Engineer: What surface of this bacterial enoyl-CoA hydratase does the binder cover?

Analyst: A patch of short helices and loops, plus a neighboring strand. The structures are models, so every binding effect is a prediction rather than a measurement.

Engineer: The target is: MEVFSSLSEFEGSAGRELGPTDWKLITQDRVDCFADATDDHQWIHVDPERAATGPFGGTIAHGLLTLSLLPGFMHELYEVQGVKMAINYGLNKVRFINPVPVGGRLRARSRIEQATRLDSGVQATFVTTIEIEDAQKPAAVIESIVRYVG

The starting minibinder, our first baseline, is: GKSAEELLYILSELMGLDPEDNTPEDLAEKFEIFIKYVEKELKDIKEKGKSSNGYSKEDLEDFKEYLEAELKKVQ

Modelled complex:
């Protein structure tokens, strides 16, 4: 974990590379929970018996589930001390690159692309790569925006 | 129909068909995986009288033709 002791220190951090996180196992239980939460029960995600003879050789996580892990990964990657709050301001771009098999493991790396002073804080843009264990290509690449007020 | 919509959904979960994110070889591999799956479903219809996942022969053949055309573009 990278710790920035102040907002001023964080402001100077453009170009900093963060990570990787530890590996996270993607279980069928997690995928089933996400299916229930999002009303997306397509058999490629939730039916291991059908999926075993399907195009992926087993169930896969929803692409949006992979995206939804970003806040948890970011909490493992870095901390900014001395701020009043952090706002998940939005996403500029999300690219889903490869399917994530159930039973696979994910981790994140991130780069601070920009850190720009605003009237009441700092806005940072991150490019985060979600990696799949033993794969040459990532699950996703995400450009996200956080605003720190402090 | 429902069968065609489901096949398109499954293809979309292969994720990352954007040429900016893939080499031509990557795209070819992704299309080949799905073609093999469609061929297995067509074989099931021939041998067992129905697709394992309930797809019609016509929809599978149309989708295979689409996938083969896309594969040819990147080869």

Binder Asp26, in helix 2, forms a salt bridge with target Lys137. Give me a call on Asp26Gly: keep, cut, or indifferent?

Analyst: Cut; predicted binding worsens. The mutant has no reliable docked position. Glycine removes the charge and may also loosen the helix.

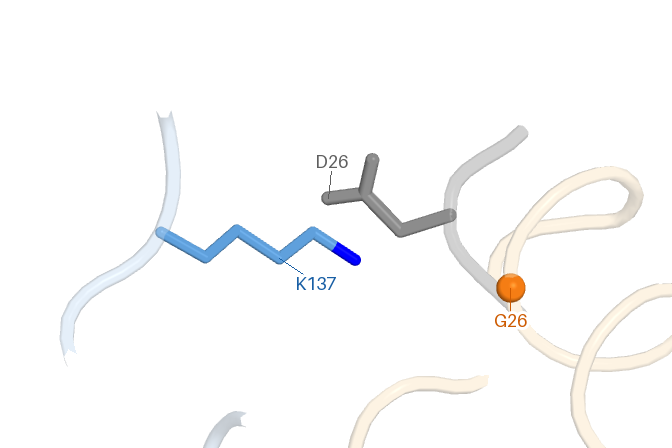
Asp26Gly near target Lys137, with old side chains gray, new ones orange and target residues blue. These views use one predicted model apiece and draw its polar contacts as dashes; a bond that most other predictions lack is treated as absent in the text.

Engineer: Binder loop residue Asp21 lies against target Ile97 and pairs with Arg95. Does Asp21Arg help or hurt?

Analyst: Neither, in the prediction. Arginine still touches both, despite bringing positive charge close to Arg95. That salt bridge seems dispensable.

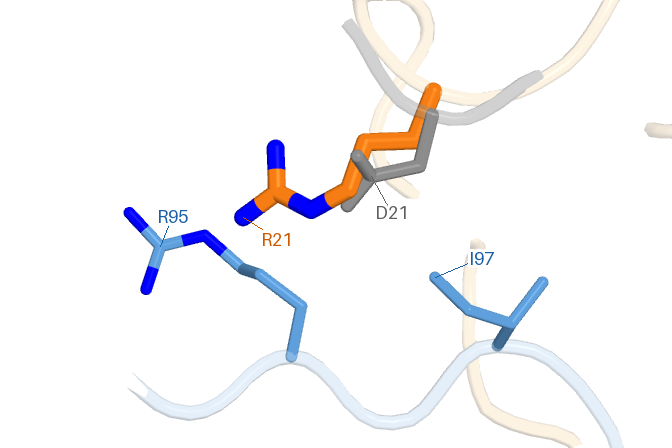
Asp21Arg near target Arg95 and Ile97.

Engineer: Binder Ile10, in helix 1, contacts target Trp43, Ile44 and Phe56; Tyr37, in helix 2, contacts target Trp43, Gly54 and Pro55. Can you tell me whether Ile10Val with Tyr37Asp improves or worsens binding?

Analyst: The pair is predicted to worsen it, leaving the docking uncertain. Both substitutions probably reduce cover of a hydrophobic patch, but their effects can't be separated.

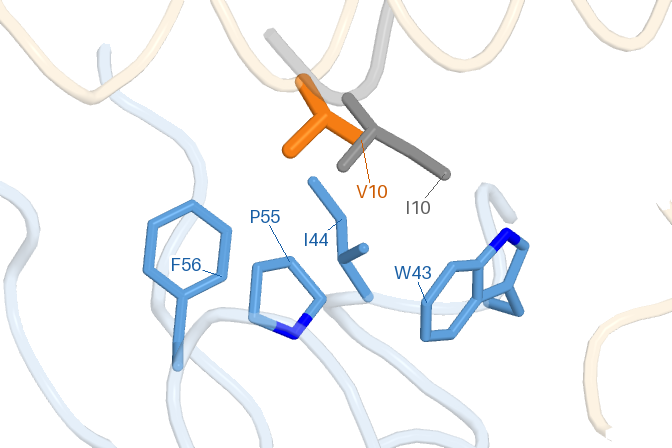
Ile10Val near target Trp43, Ile44, Pro55 and Phe56.

Engineer: Binder Lys30, in helix 2, hydrogen-bonds to the target's Ile97 backbone. Your call on Lys30Arg?

Analyst: Indifferent; predicted binding is flat. Arginine retains that bond and adds one to target Asn98, perhaps offset by repulsion from nearby Lys137.

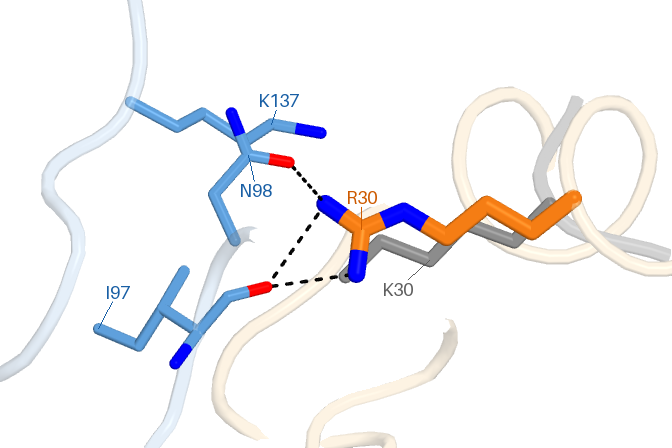
Lys30Arg near target Ile97, Asn98 and Lys137.

Engineer: Binder Leu14, ending helix 1, touches target Phe56; loop residue Met15 touches target Gly63 and Phe96. Does Leu14Glu with Met15Gly help or hurt?

Analyst: It helps in the model and becomes the baseline. Glu14 reaches target Phe56 and Pro99, Gly15 grazes Phe96, Ile97 and Asn98, and binder Phe34 gains contact with Phe56. Glycine may let the loop settle, though neither substitution can take sole credit.

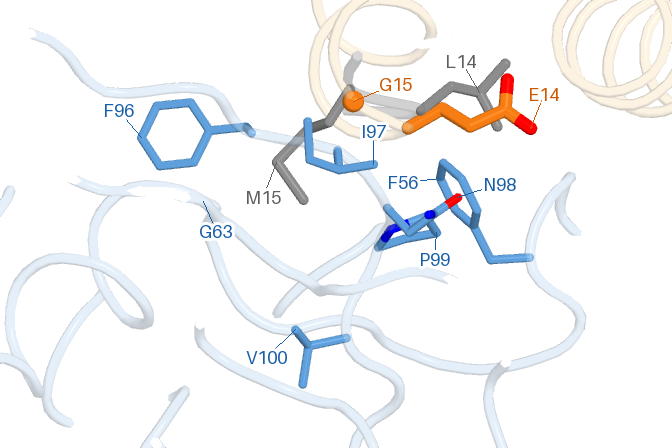
Leu14Glu and Met15Gly near target Phe56, Gly63, Phe96 and Pro99.

Engineer: Binder Tyr9, in helix 1, hydrogen-bonds to target Asp40 and His45 and rests against Gln42 and Ile44. Binder loop residue Tyr55 hydrogen-bonds to target Trp43. Does Tyr9Phe with Tyr55Met improve or worsen binding?

Analyst: It worsens predicted binding. Neither replacement holds a contact, and the binder shifts, its Glu13 losing target Ile44, His45 and Gly63. The missing hydroxyls may have fixed its orientation.

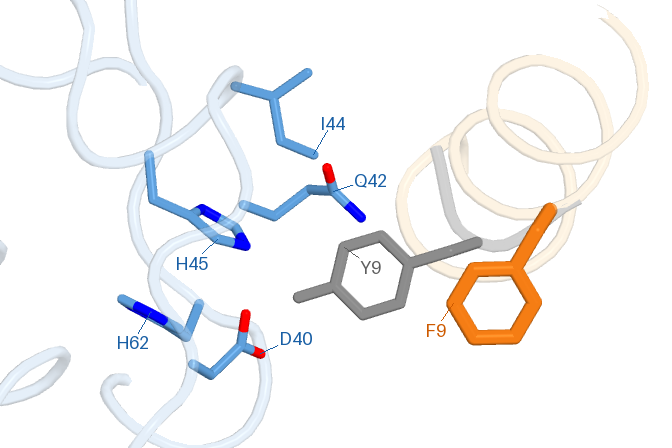
Tyr9Phe near target Asp40, Gln42, Ile44 and His45.

Engineer: Binder Ile10 sits in the hydrophobic patch, and loop residue Asp18 pairs with target Arg95. Ile10Met with Asp18Gln: keep, cut, or indifferent?

Analyst: Indifferent; computed binding holds level. Met10 retains target Trp43 and Ile44 and trades Phe56 for Pro55, while Gln18 only brushes Arg95. Binder Lys30 gains a bond to target Asn98, so gains and losses may cancel.

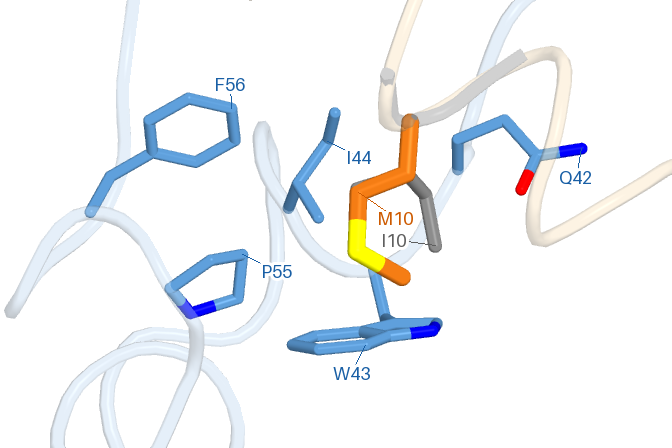
Ile10Met near target Trp43, Ile44, Pro55 and Phe56.

Engineer: Binder Lys30 bonds to the target's Ile97 backbone; loop residue Asn53 touches target Trp43 and hydrogen-bonds to Arg50. Does Lys30Thr with Asn53Trp help or hurt?

Analyst: It hurts predicted binding badly, and no dependable placement emerges. Threonine may be too short to reach, or tryptophan too bulky to fit.

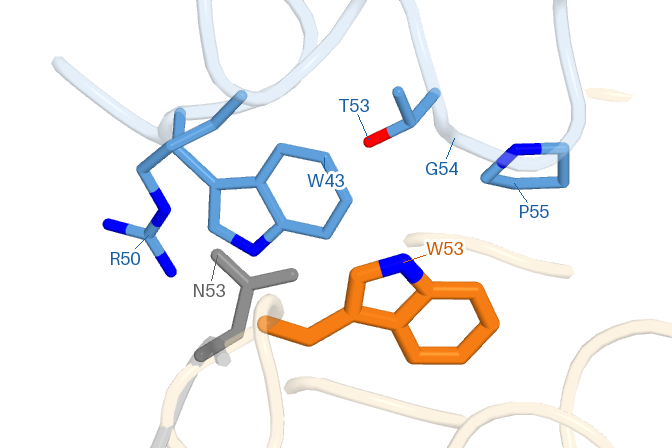
Asn53Trp near target Trp43, Arg50 and Pro55.

Engineer: Binder loop residue Gly16 makes a backbone-to-backbone hydrogen bond with target Phe96. Does Gly16Ser improve or worsen binding?

Analyst: It improves predicted binding, giving a new baseline. The bond persists and binder Glu14 loses target Pro99, so contacts don't explain the gain. Serine might restrain the loop in a useful shape.

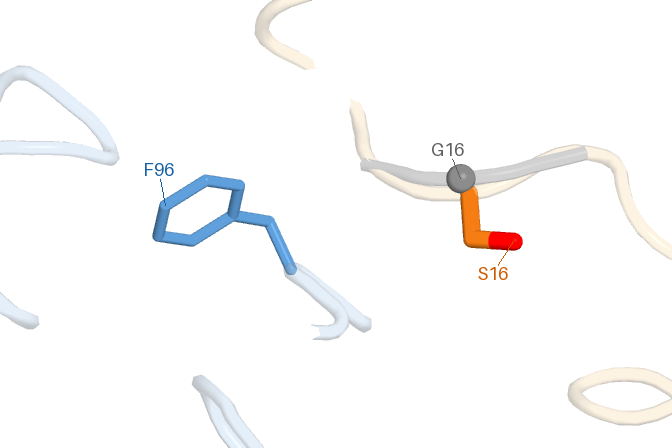
Gly16Ser near target Phe96.

Engineer: Binder loop residues Asn22 and Ser56 have no lasting target contacts. What's the call on Asn22Leu with Ser56Leu?

Analyst: Indifferent; modelled binding is flat. Leu22 merely skims target Ile97 and Leu56 engages nothing, so little new surface seems buried.

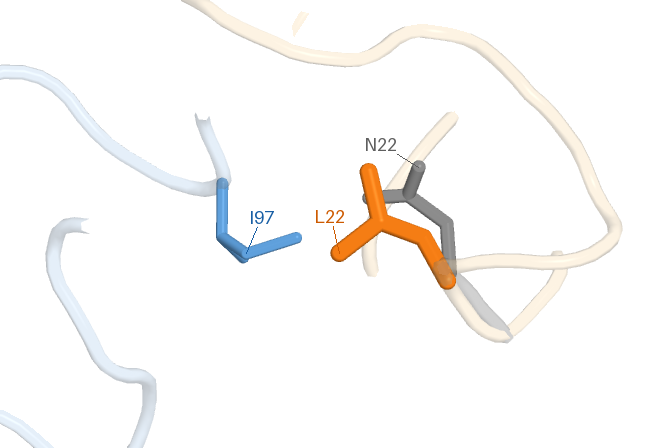
Asn22Leu near target Ile97.

Engineer: Does Ser56Leu alone, at that unengaged binder position, help or hurt?

Analyst: Neither, as computed. Leucine likewise finds no partner, apparently being too far away.

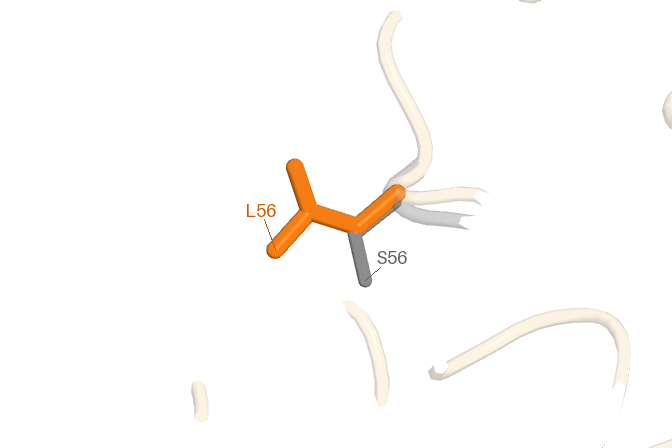
Ser56Leu, with no target residue close enough to draw.

Engineer: Binder Glu6, in helix 1, touches target Gln42 and hydrogen-bonds to Trp43; binder Lys30 bonds to the target's Ile97 backbone. Does Glu6Arg with Lys30Ser improve or worsen binding?

Analyst: Predicted binding is far worse, with no trustworthy docking. Reversing one charge and shortening the lysine could disrupt both sides of the interface.

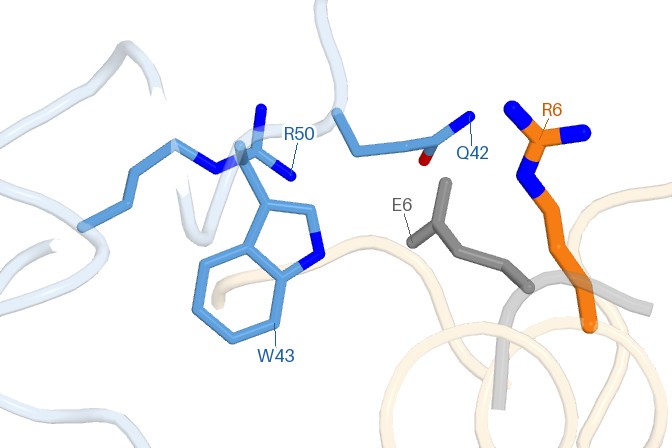
Glu6Arg near target Gln42, Trp43 and Arg50.

Engineer: Binder Glu6 has those same partners, while binder loop residue Lys50 has none. Keep, cut, or indifferent on Glu6Asp with Lys50Glu?

Analyst: Indifferent; expected binding barely moves. Asp6 hydrogen-bonds to target Gln42 and Trp43, and Glu50 stays unengaged. The shorter acid seems an adequate replacement.

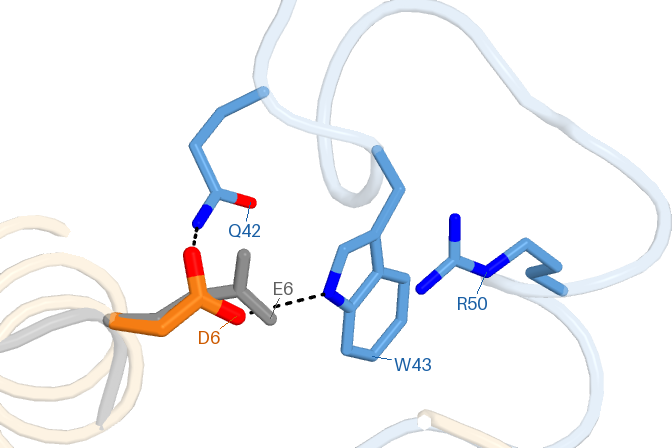
Glu6Asp near target Gln42, Trp43 and Arg50.

Engineer: Binder Glu6 bonds to target Trp43, and Tyr9 to target Asp40 and His45. Does Glu6Ser with Tyr9Phe help or hurt?

Analyst: It hurts greatly in the prediction. Ser6 disengages and Phe9 retains only target Gln42. Binder Glu13 and Tyr55 also lose hydrogen bonds, suggesting an interdependent polar network.

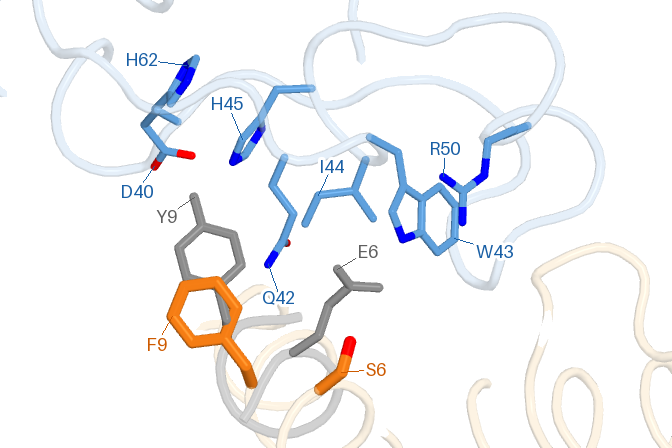
Glu6Ser and Tyr9Phe near target Asp40, Gln42, Trp43 and His45.

Engineer: Binder Asp18 pairs with target Arg95, and Tyr37 covers target Trp43, Gly54 and Pro55. Does Asp18Trp with Tyr37Val improve or worsen binding?

Analyst: It sharply worsens predicted binding, and the binder's position is unresolved. Both mutants lacking Tyr37 fare poorly, so its ring may matter, though tryptophan could also crowd the loop.

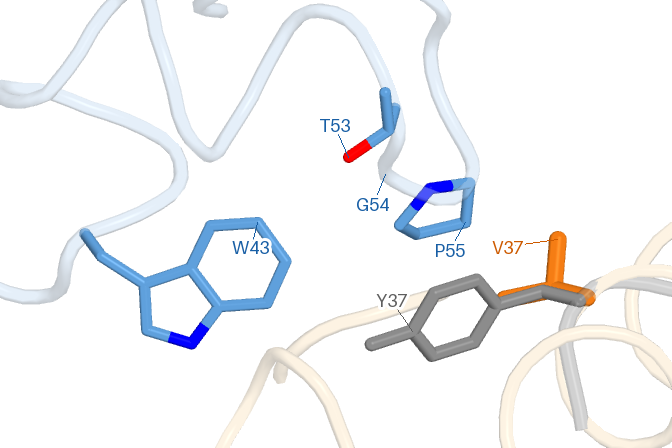
Tyr37Val, laid onto the earlier design's pose, near target Trp43, Gly54 and Pro55.

Engineer: Binder Tyr9 bonds to target Asp40 and His45, and Tyr55 to target Trp43. Give me a call on Tyr9Phe with Tyr55Phe.

Analyst: Cut; modelled binding worsens. Phe9 touches only target Gln42, Phe55 hardly reaches Trp43, and binder Glu13 loses target His45 and Gly63. Both rings remain, which implicates one or both hydroxyls.

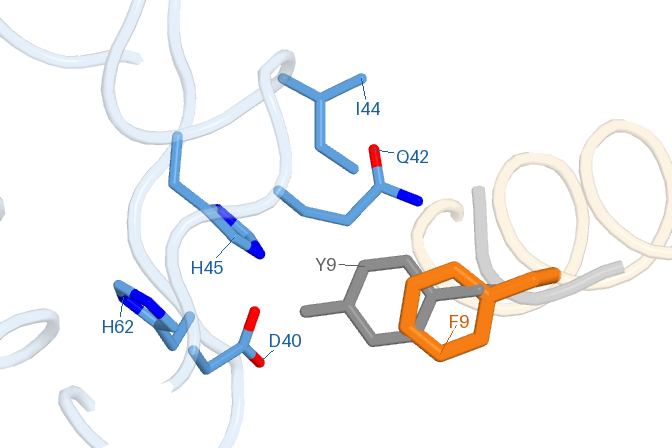
Tyr9Phe near target Asp40, Gln42, Ile44 and His45.

Engineer: Binder Glu6 contacts target Gln42 and Trp43. Does Glu6Gln help or hurt?

Analyst: It hurts, by prediction. Gln6 holds neither, and binder Tyr55 loses its bond to Trp43. Glutamine is nearly the same size, so the negative charge probably matters.

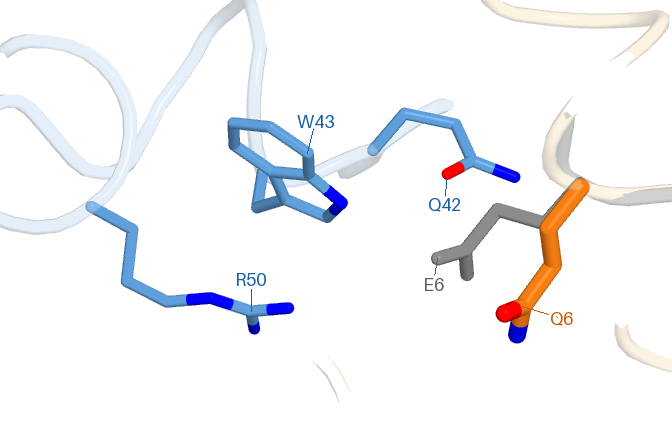
Glu6Gln near target Gln42, Trp43 and Arg50.

Engineer: Binder Glu6 meets target Gln42 and Trp43, while Leu8, also in helix 1, has no regular partner. Does Glu6Asp with Leu8Gln improve or worsen binding?

Analyst: It improves computed binding and becomes the baseline. Asp6 hydrogen-bonds to both target residues; Gln8 stays off the interface. Asp6 was neutral alongside Lys50Glu, so Gln8 may contribute indirectly, but neither substitution appears alone.

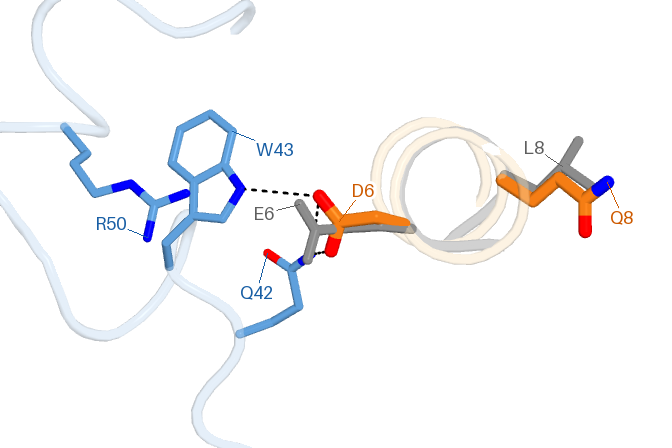
Glu6Asp and Leu8Gln, with target Gln42, Trp43 and Arg50.

Engineer: Binder Glu14 rests against target Phe56. Glu14Met: keep, cut, or indifferent?

Analyst: Keep; predicted binding improves. Met14 contacts target Phe56 and Pro99. A flexible, nonpolar side chain plausibly suits those rings better than a charged one.

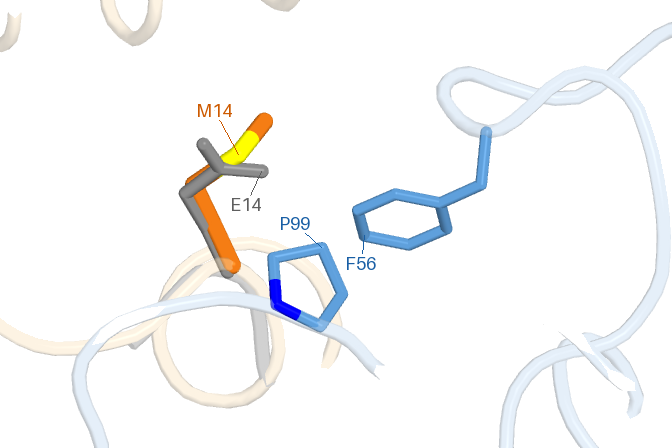
Glu14Met near target Phe56 and Pro99.

Engineer: Which design is best overall?

Analyst: That mutant, carrying Glu6Asp, Leu8Gln, Leu14Met, Met15Gly and Gly16Ser relative to the start. Its predicted binding is far better, with a confidently modelled interface.

Its sequence is: GKSAEDLQYILSEMGSLDPEDNTPEDLAEKFEIFIKYVEKELKDIKEKGKSSNGYSKEDLEDFKEYLEAELKKVQ

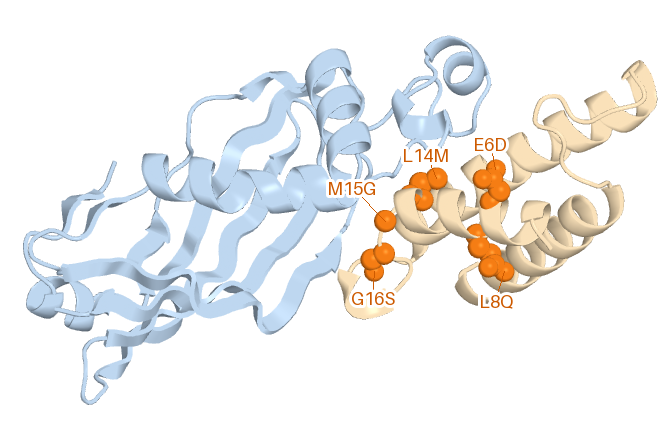
The final complex, with the target pale blue, the binder pale orange and changed side chains as orange spheres.

Engineer: What does this target want from a binder?

Analyst: The predictions favor a hydrophobic center with polar anchors around it. Binder Ile10, Met14, Ile33, Phe34 and Tyr37 together cover target Trp43, Ile44, Pro55, Phe56 and Pro99.

On one side, they favor an acid at binder position 6 for target Gln42 and Trp43, and tyrosines at 9 and 55 to bond with target Asp40, His45 and Trp43. Binder Glu13 and Asn53 add bonds to target Gly63 and Arg50.

On the other, they favor small binder residues at 15 and 16, with serine's backbone meeting target Phe96, aspartate at 26 for target Lys137, and lysine or arginine at 30 for the target's Ile97 backbone. The salt bridges to target Arg95 look more negotiable.

The models argue against losing the acid at binder position 6 or 26. They also disfavor removing the tyrosine hydroxyls or shrinking Lys30 or Tyr37, although that evidence comes only from paired substitutions.